Student: Here is a 94-residue minibinder, our starting design: QYSSPEDYAELAERFLRDFRQYLADNGVSEEDFLSMPQSEAEDFIDAFYEANGFTEDDLEFAWDYAYQSGAFAENEFVTNDKEFISKLLIQDNQ

Its target is a plasmid replication protein RepL domain-containing protein from Pachyviridae, possibly a single domain: MDGRKLLAEIDAYASKCWRRINTHYGYFTYSFSSYRHKVMIDDLKMKELINDCEEGKISYQDIVFFIKIVTMLKFSREFHEAAVVRITKEDMKGFCNNNSYKSSKEKLIEYKLLIPTISRNHFIINPRYINKFYKTKVDMSPEDFKEYKEKRLNKE

Predicted complex (target, then binder):
């Protein structure tokens, strides 16, 4: 079984587990179609970031700039895809001036919220803070993961 | 926007030549530029881009060429335009 196909099955299962016919106190269901525009937030890392902001180490503007960049994500159903975004000065026109654009981008790289690539305009959003919809990771090759899952499914 | 037959290798080579001319036109030595504070250098570079009509796509191609030509190592991730131009100048002067 292709590792991406197996992960898509896990994603579909997670979607079913989040849907409820009835809502009682404390949680909601989402349709499967809304996954394309969702991210998962690591609450501990985001708390650290907010604490740093309260201590003046990173600005409120820099955090808002980061959120704006997150809204630029393109999504797929593959959870192994890095959250890659293309960021240009033109894309941020009207949101911030040129000086704020440069200073906020440099701050986000310094804090490792954005991870540079060999492309001038393409960055990876650090998966330790914000991930595409599905958080489950497998630290093995696609072939090893396929073998592992097959062994588990066959025994059960 | 570039014409479709334009050679991107020629664009990347001209980029550095045009930047050196811009330094000369503004009375700034390469040493002065290399020691310039980051925010000042970035503003200087933006003025250069505007004066020469470089678009974000052009700059993306220039960076791609720097890696393809071997000017930068694959594990060397420049993060800003001053760093990019500084490394090109230093390498070319060797």
């Amino acid at each position: 079984m292709d590792g991406r196909k197996l992960l898509a099955e896990i994603d579909a299962y997670a979607s079913k587990c989040w849907r409820r016919i009835n809502t009682h106190y404390g949680y909601f269901t989402y349709s499967f179609s809304s996954y394309r525009h969702k991210v998962m937030i690591d609450d501990l890392k985001m708390k650290e970031l907010i604490n740093d902001c309260e201590e003046g180490k990173i600005s409120y503007q820099d955090i808002v700039f980061f959120i704006k960049i997150v809204t630029m994500l393109k999504f797929s159903r593959e959870f192994h895809e890095a959250a890659v975004v293309r960021i240009t000065k033109e894309d941020m026109k009207g949101f911030c001036n040129n000086n704020s654009y440069k200073s906020s981008k440099e701050k986000l790289i310094e804090y490792k919220l954005l991870i540079p690539t060999i492309s001038r305009n393409h960055f990876i959003i650090n998966p330790r803070y914000i991930n595409k919809f599905y958080k489950t990771k497998v630290d093995m090759s696609p072939e090893d993961f396929k073998e592992y899952k097959e062994k588990r499914l066959n025994k059960e | 926007q570039y014409s479709s037959p334009e050679d991107y290798a020629e664009l990347a080579e001209r980029f550095l030549r045009d930047f050196r001319q811009y330094l000369a036109d503004n009375g700034v030595s390469e040493e002065d530029f290399l020691s310039m504070p980051q925010s000042e250098a970035e503003d200087f570079i933006d003025a250069f881009y505007e004066a020469n009509g470089f678009t974000e796509d052009d700059l993306e191609f220039a960076w791609d060429y720097a890696y393809q030509s071997g000017a930068f190592a694959e594990n060397e991730f420049v993060t800003n335009d001053k760093e990019f131009i500084s490394k090109l100048l230093i390498q070319d002067n060797q």

How do they fit together?

Tutor: Every structure and binding outcome we discuss comes from calculation, not experiment. The binder's helix 4 lies along the target loop from I118 to N121 and also reaches target R86. Binder helix 3 presents acidic side chains to target K102. A binder loop carrying F77, T79 and N80 meets target E106, I109 and P116 through I118, while D81 in binder helix 5 pairs with target R120.

Student: Trial 1 changes helix 4 with L to Y at position 59 and E to M at position 60. The leucine rests on target R120; the glutamate salt-bridges target R86 and hydrogen-bonds to S119 and H122. What happens?

Tutor: Predicted binding is weaker, so the starting design remains the incumbent, our best so far. The variant has no reliable placement, but methionine probably cannot replace the glutamate's polar contacts.

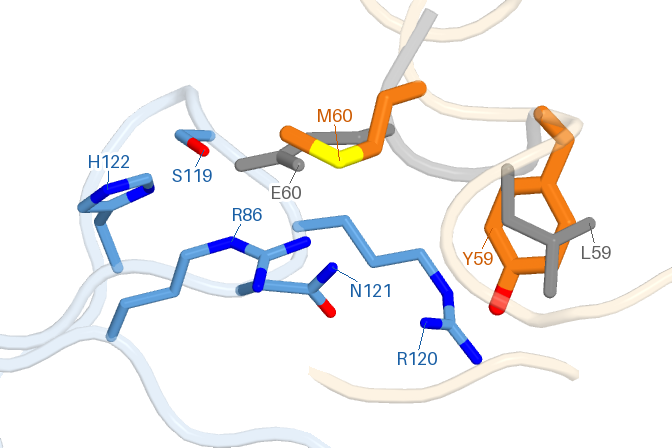
L to Y at position 59 and E to M at position 60, overlaid on the earlier pose near target R86 and R120, with old side chains gray, new ones orange and target residues blue. Here and below, any dashes link polar atoms that lie close in one sampled model; the text goes by what most predictions agree on, which may be fewer bonds.

Student: Trial 2 makes F to P at position 77 and T to S at position 79. In this loop, the phenylalanine touches target P116, T117 and I118, and the threonine touches I109 and P116.

Tutor: The prediction is essentially unchanged, and the incumbent stays. Both smaller residues keep the same partners, which may explain the tolerance.

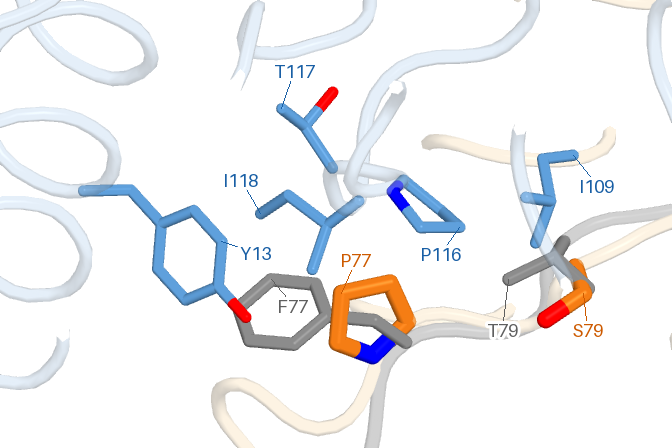
F to P at position 77 and T to S at position 79, overlaid on the new pose near target I109, P116 and I118.

Student: Trial 3 combines E to D at position 56 with E to I at position 74. Binder E56, in helix 4, contacts target T88 and N121 and pairs with R120; the binder's loop residue E74 grazes target I118.

Tutor: This pair is predicted to boost binding greatly and becomes the incumbent. The binder shifts, with D56 keeping those contacts and adding a hydrogen bond to the backbone of target K89, while binder I74 settles against target I118. A shorter acid may fit more snugly, and isoleucine suits a nonpolar neighbor, but neither replacement can be credited alone.

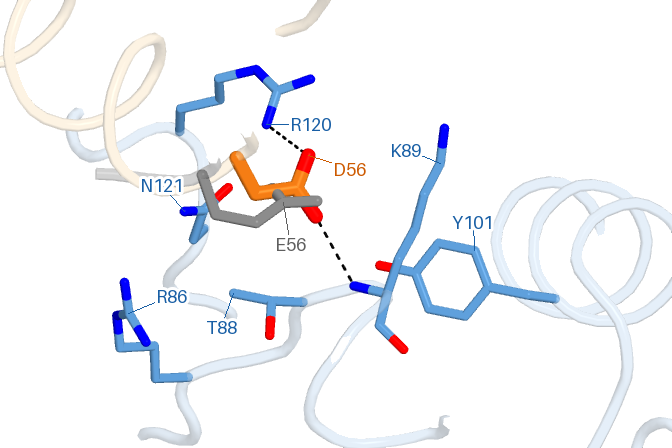
E to D at position 56, among target T88, K89, R120 and N121.

Student: Trial 4 is D to Y at position 64, where the helix 4 aspartate only brushes target S119.

Tutor: It comes out ahead in the prediction and is carried forward. The pose moves again, and the tyrosine lies against target L6, E9 and I118, hydrogen-bonding to E9. Its ring probably covers surface that aspartate cannot reach. Binder I74 loses its packing against target I118.

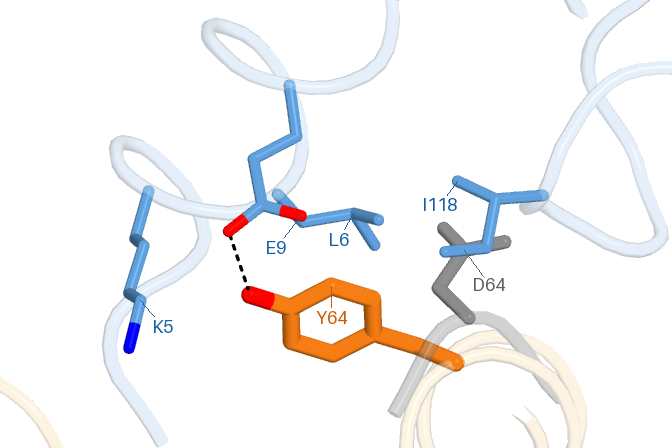
D to Y at position 64, overlaid on the new pose beside target L6, E9 and I118.

Student: Trial 5 has Y to M at position 67 and T to G at position 79. The helix 4 tyrosine leans on target I118, and the loop threonine on I109.

Tutor: The calculation strongly disfavors it. Methionine still meets target I118, but glycine hardly reaches I109 or P116. Since serine is tolerated at position 79 in trial 2, having no side chain may loosen the loop, though methionine could share responsibility.

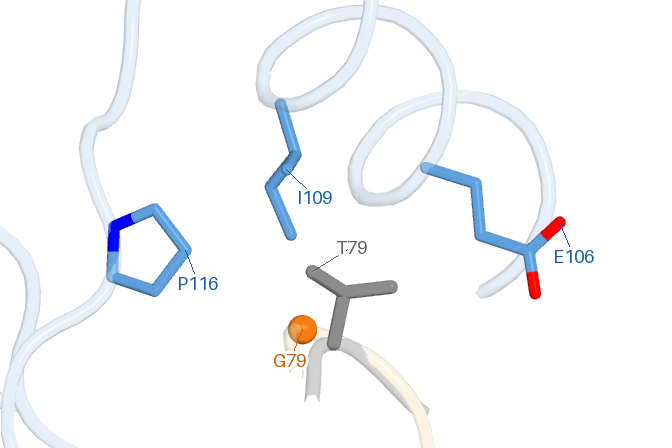
T to G at position 79, near target E106, I109 and P116.

Student: What about trial 6, D to Y at position 57 and D to E at position 81? These aspartates, in helices 4 and 5, form salt bridges with target R86 and R120 respectively.

Tutor: Predicted binding is far weaker, and no dependable pose emerges. Tyrosine removes a charge and glutamate lengthens a side chain, so either might upset a salt bridge.

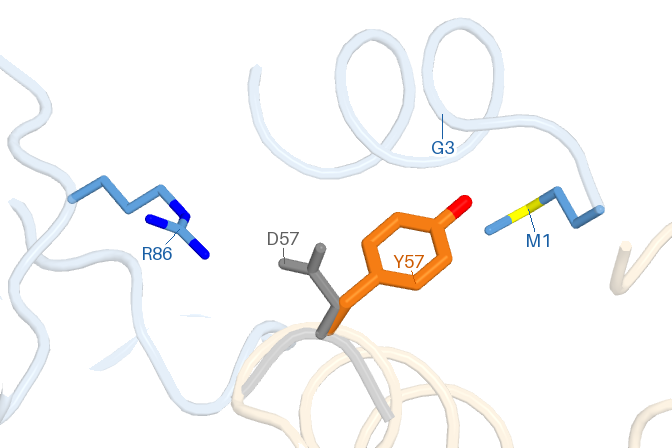
D to Y at position 57, near target M1, G3 and R86.

Student: Trial 7 brings Y to R at position 2 and D to E at position 43. The loop tyrosine skims target D2, and the helix 3 aspartate pairs with target K102.

Tutor: Together they are predicted to stabilize the complex, and both join the incumbent. The arginine only grazes target M1 and K5. Binder E43 contacts and hydrogen-bonds to target N99, while binder E42 gains a salt bridge to target K102. The longer acid plausibly lets helix 3 engage both partners, although this trial doesn't isolate it.

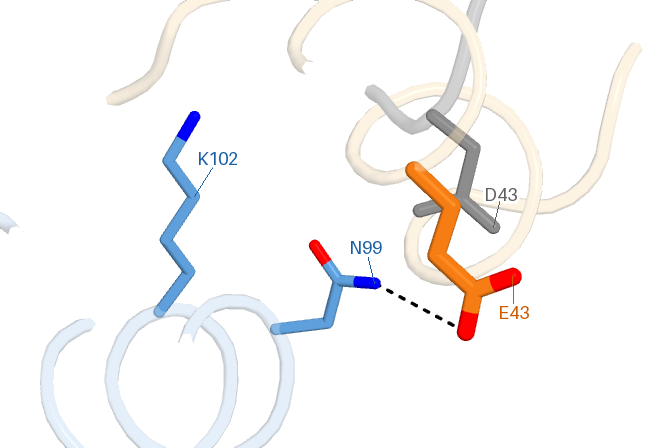
D to E at position 43, beside target N99 and K102.

Student: Trial 8 pairs E to D at position 43 with F to P at position 77. The glutamate holds target N99, and the phenylalanine now covers target Y13 and P116 through I118.

Tutor: That comes out behind in the prediction. Aspartate returns to target K102, binder E42 loses its salt bridge, and proline misses target I118. Proline's earlier tolerance makes the aspartate suspect, but both could matter.

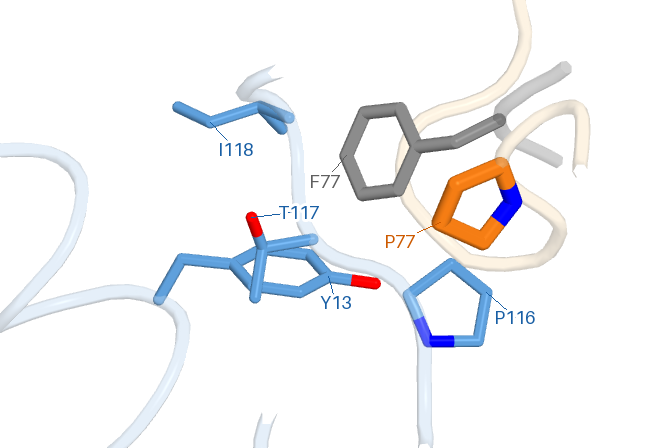
F to P at position 77, against target Y13, P116, T117 and I118.

Student: In trial 9, helix 4 gets Y to Q at position 64 and Y to G at position 65. The first ring touches target M1, L6, E9 and I118, and the second touches M1.

Tutor: These replacements are predicted to diminish binding. Neither new residue keeps a lasting contact, and the binder shifts. Lost aromatic packing is a likely cause, and glycine may also weaken the helix.

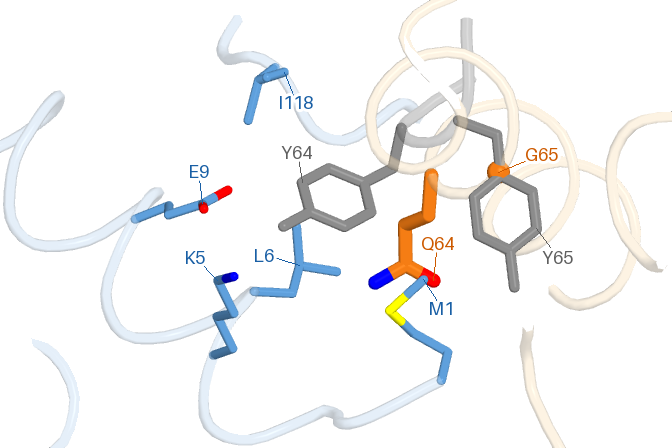
Y to Q at position 64 and Y to G at position 65, near target M1, L6, E9 and I118.

Student: Trial 10 takes E to D at position 43 and V to P at position 78. The glutamate bonds to target N99, whereas the loop valine has no consistent target partner.

Tutor: It falls far behind in the prediction. Aspartate again trades target N99 for K102. Proline makes no lasting contact but may distort the loop, since binder F77 leaves target P116 and binder T79 loses a backbone hydrogen bond with target K105.

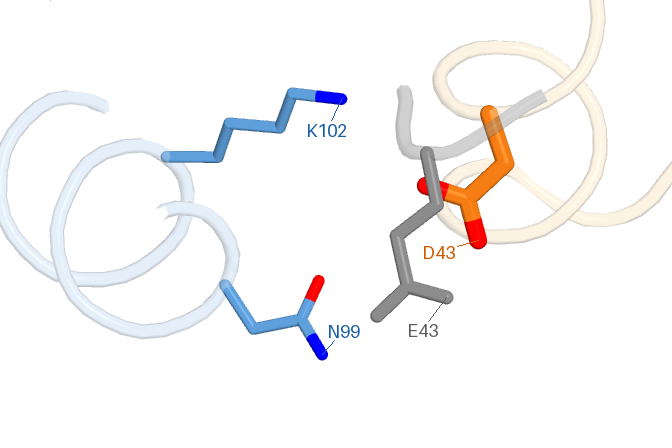
E to D at position 43, with target N99 and K102.

Student: Trial 11 introduces E to F at position 43 and Y to F at position 67, where the old residues touch target N99 and I118 respectively.

Tutor: This is predicted to destabilize the complex greatly. Binder F43 only brushes target N99 and K102, and binder F67 has no persistent contact. A nonpolar ring seems ill suited to that polar patch, and losing the tyrosine hydroxyl may cost something too.

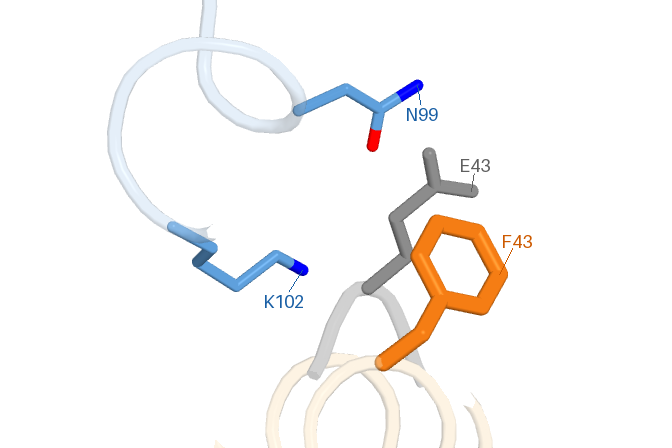
E to F at position 43, near target N99 and K102.

Student: Trial 12 alters helix 4 by L to F at position 59 and F to N at position 61. The leucine sits against target R120, and the original phenylalanine against target M1, G3 and L6.

Tutor: The pair is heavily disfavored by the calculation. Without a trustworthy pose, crowding at position 59 and lost nonpolar packing at 61 remain guesses.

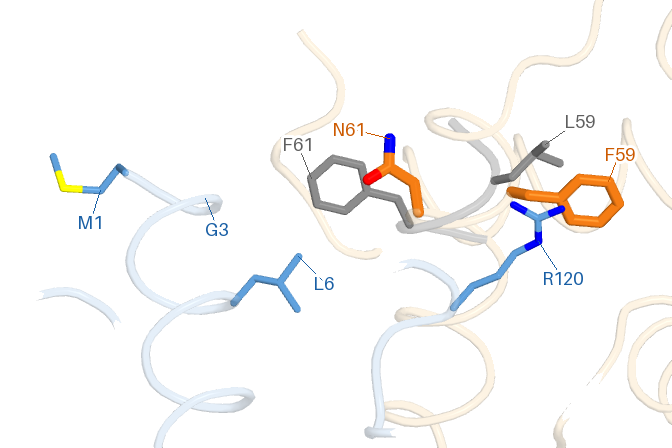
L to F at position 59 and F to N at position 61, near target M1, G3, L6 and R120.

Student: Trial 13 uses E to Q at position 43 and L to A at position 59, whose present partners are target N99 and R120 respectively.

Tutor: Predicted binding is much weaker. Glutamine fails to hold target N99, hinting that charge matters as well as length. Alanine still touches target R120, but binder Y64 and Y67 both leave target I118, so helix 4 may be less well seated.

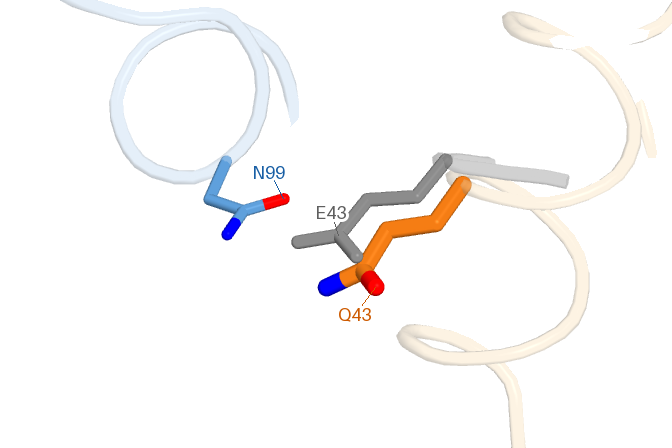
E to Q at position 43, beside target N99.

Student: Trial 14 edits the loop with T to R at position 79 and N to Y at position 80. Both old residues hydrogen-bond to target E106, and the threonine also contacts target K105, I109 and P116.

Tutor: Binding is predicted to diminish sharply. Arginine forms a salt bridge with target E106, and tyrosine keeps a hydrogen bond there, but the threonine's other contacts vanish, as does binder E43's bond to target N99. The loop may not accommodate so much bulk.

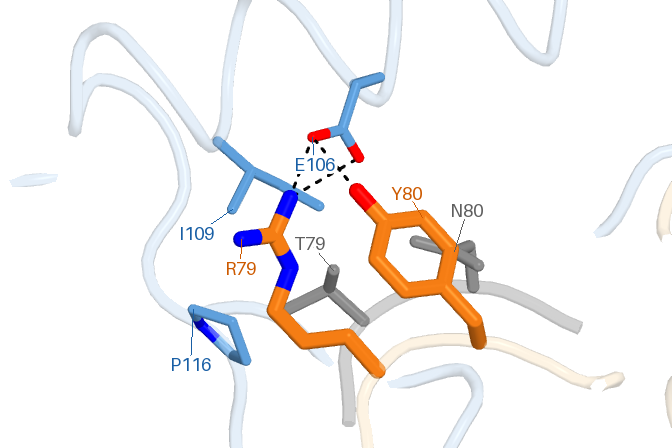
T to R at position 79 and N to Y at position 80, near target E106, I109 and P116.

Student: Trial 15 is L to I at position 59 plus E to M at position 60. The leucine meets target R120; the glutamate now touches target L6 and N121 and hydrogen-bonds to S119 and H122.

Tutor: The prediction puts it far behind, with no credible placement. As in trial 1, methionine may forfeit those hydrogen bonds, but position 59 changes both times, so the cause is unresolved.

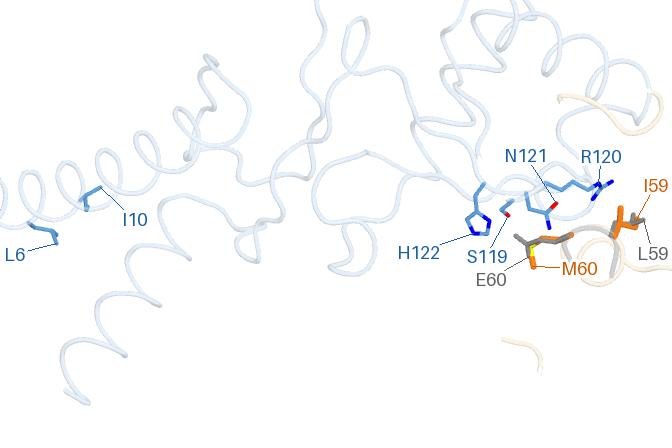
L to I at position 59 and E to M at position 60, near target L6, S119, R120 and H122.

Student: Trial 16 makes only E to D at position 43, shortening the acid that contacts target N99.

Tutor: This is strongly disfavored by the calculation. Aspartate scarcely reaches target N99 or K102, and binder E42 loses its salt bridge. Here the replacement is isolated and the charge unchanged, so glutamate's extra reach appears important.

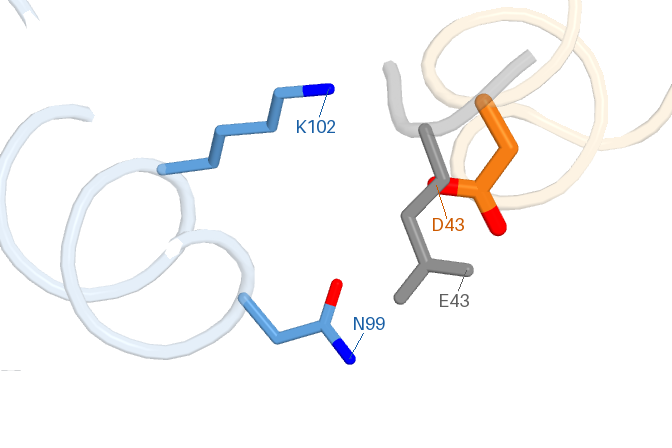
E to D at position 43, alongside target N99 and K102.

Student: Trial 17 is N to D at position 80, where the loop asparagine rests on target E106 and hydrogen-bonds to it.

Tutor: It is predicted to destabilize the complex severely. Aspartate keeps no stable contact, and binder E42 and E43 lose bonds to target K102 and N99. Swapping a hydrogen-bond donor for a negative charge probably repels target E106.

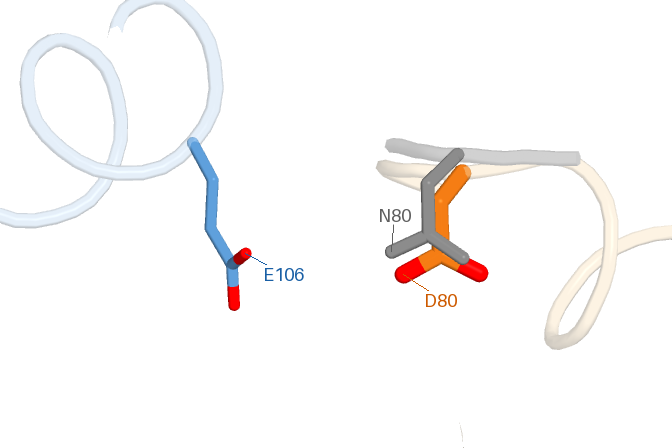
N to D at position 80, near target E106.

Student: Which design is best overall?

Tutor: The incumbent from trial 7, whose predicted binding is far stronger than the start's, with a confidently modelled interface: QRSSPEDYAELAERFLRDFRQYLADNGVSEEDFLSMPQSEAEEFIDAFYEANGFTDDDLEFAWYYAYQSGAFAINEFVTNDKEFISKLLIQDNQ

It carries Y to R at position 2, D to E at position 43, E to D at position 56, D to Y at position 64 and E to I at position 74.

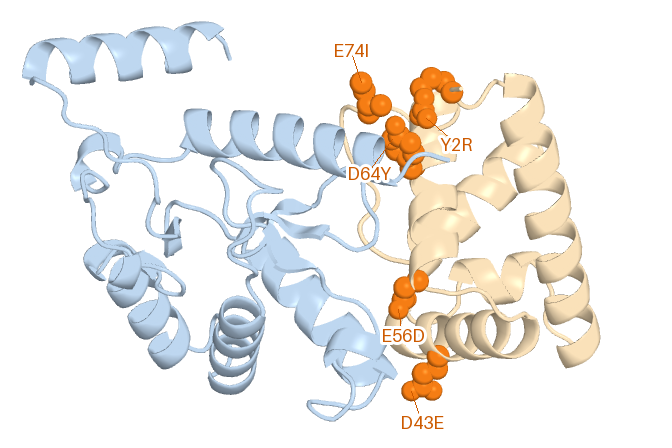
The final complex, with the target pale blue, the binder pale orange and side chains that differ from the start as orange spheres.

Student: So what does this target want from a binder?

Tutor: The predictions favor well-placed acids facing its basic and polar residues: binder E42 and D46 at target K102, D56 and D81 at target R120, D57 at target R86, and E60 at target S119 and H122. At binder position 43, they prefer glutamate, which reaches target N99, over aspartate.

They also favor aromatic packing from helix 4, most clearly binder Y64 against target L6, E9 and I118. Binder L59, F61, Y65 and Y67 add packing, though their evidence comes from paired replacements. In the binder loop, the predictions favor a nonpolar residue at 77, a small hydroxyl-bearing one at 79 and a neutral hydrogen-bond donor at 80.

They disfavor an acid facing target E106 and, less certainly, glycine at packing positions, extra bulk at 79 and 80, and uncharged replacements for the interface acids.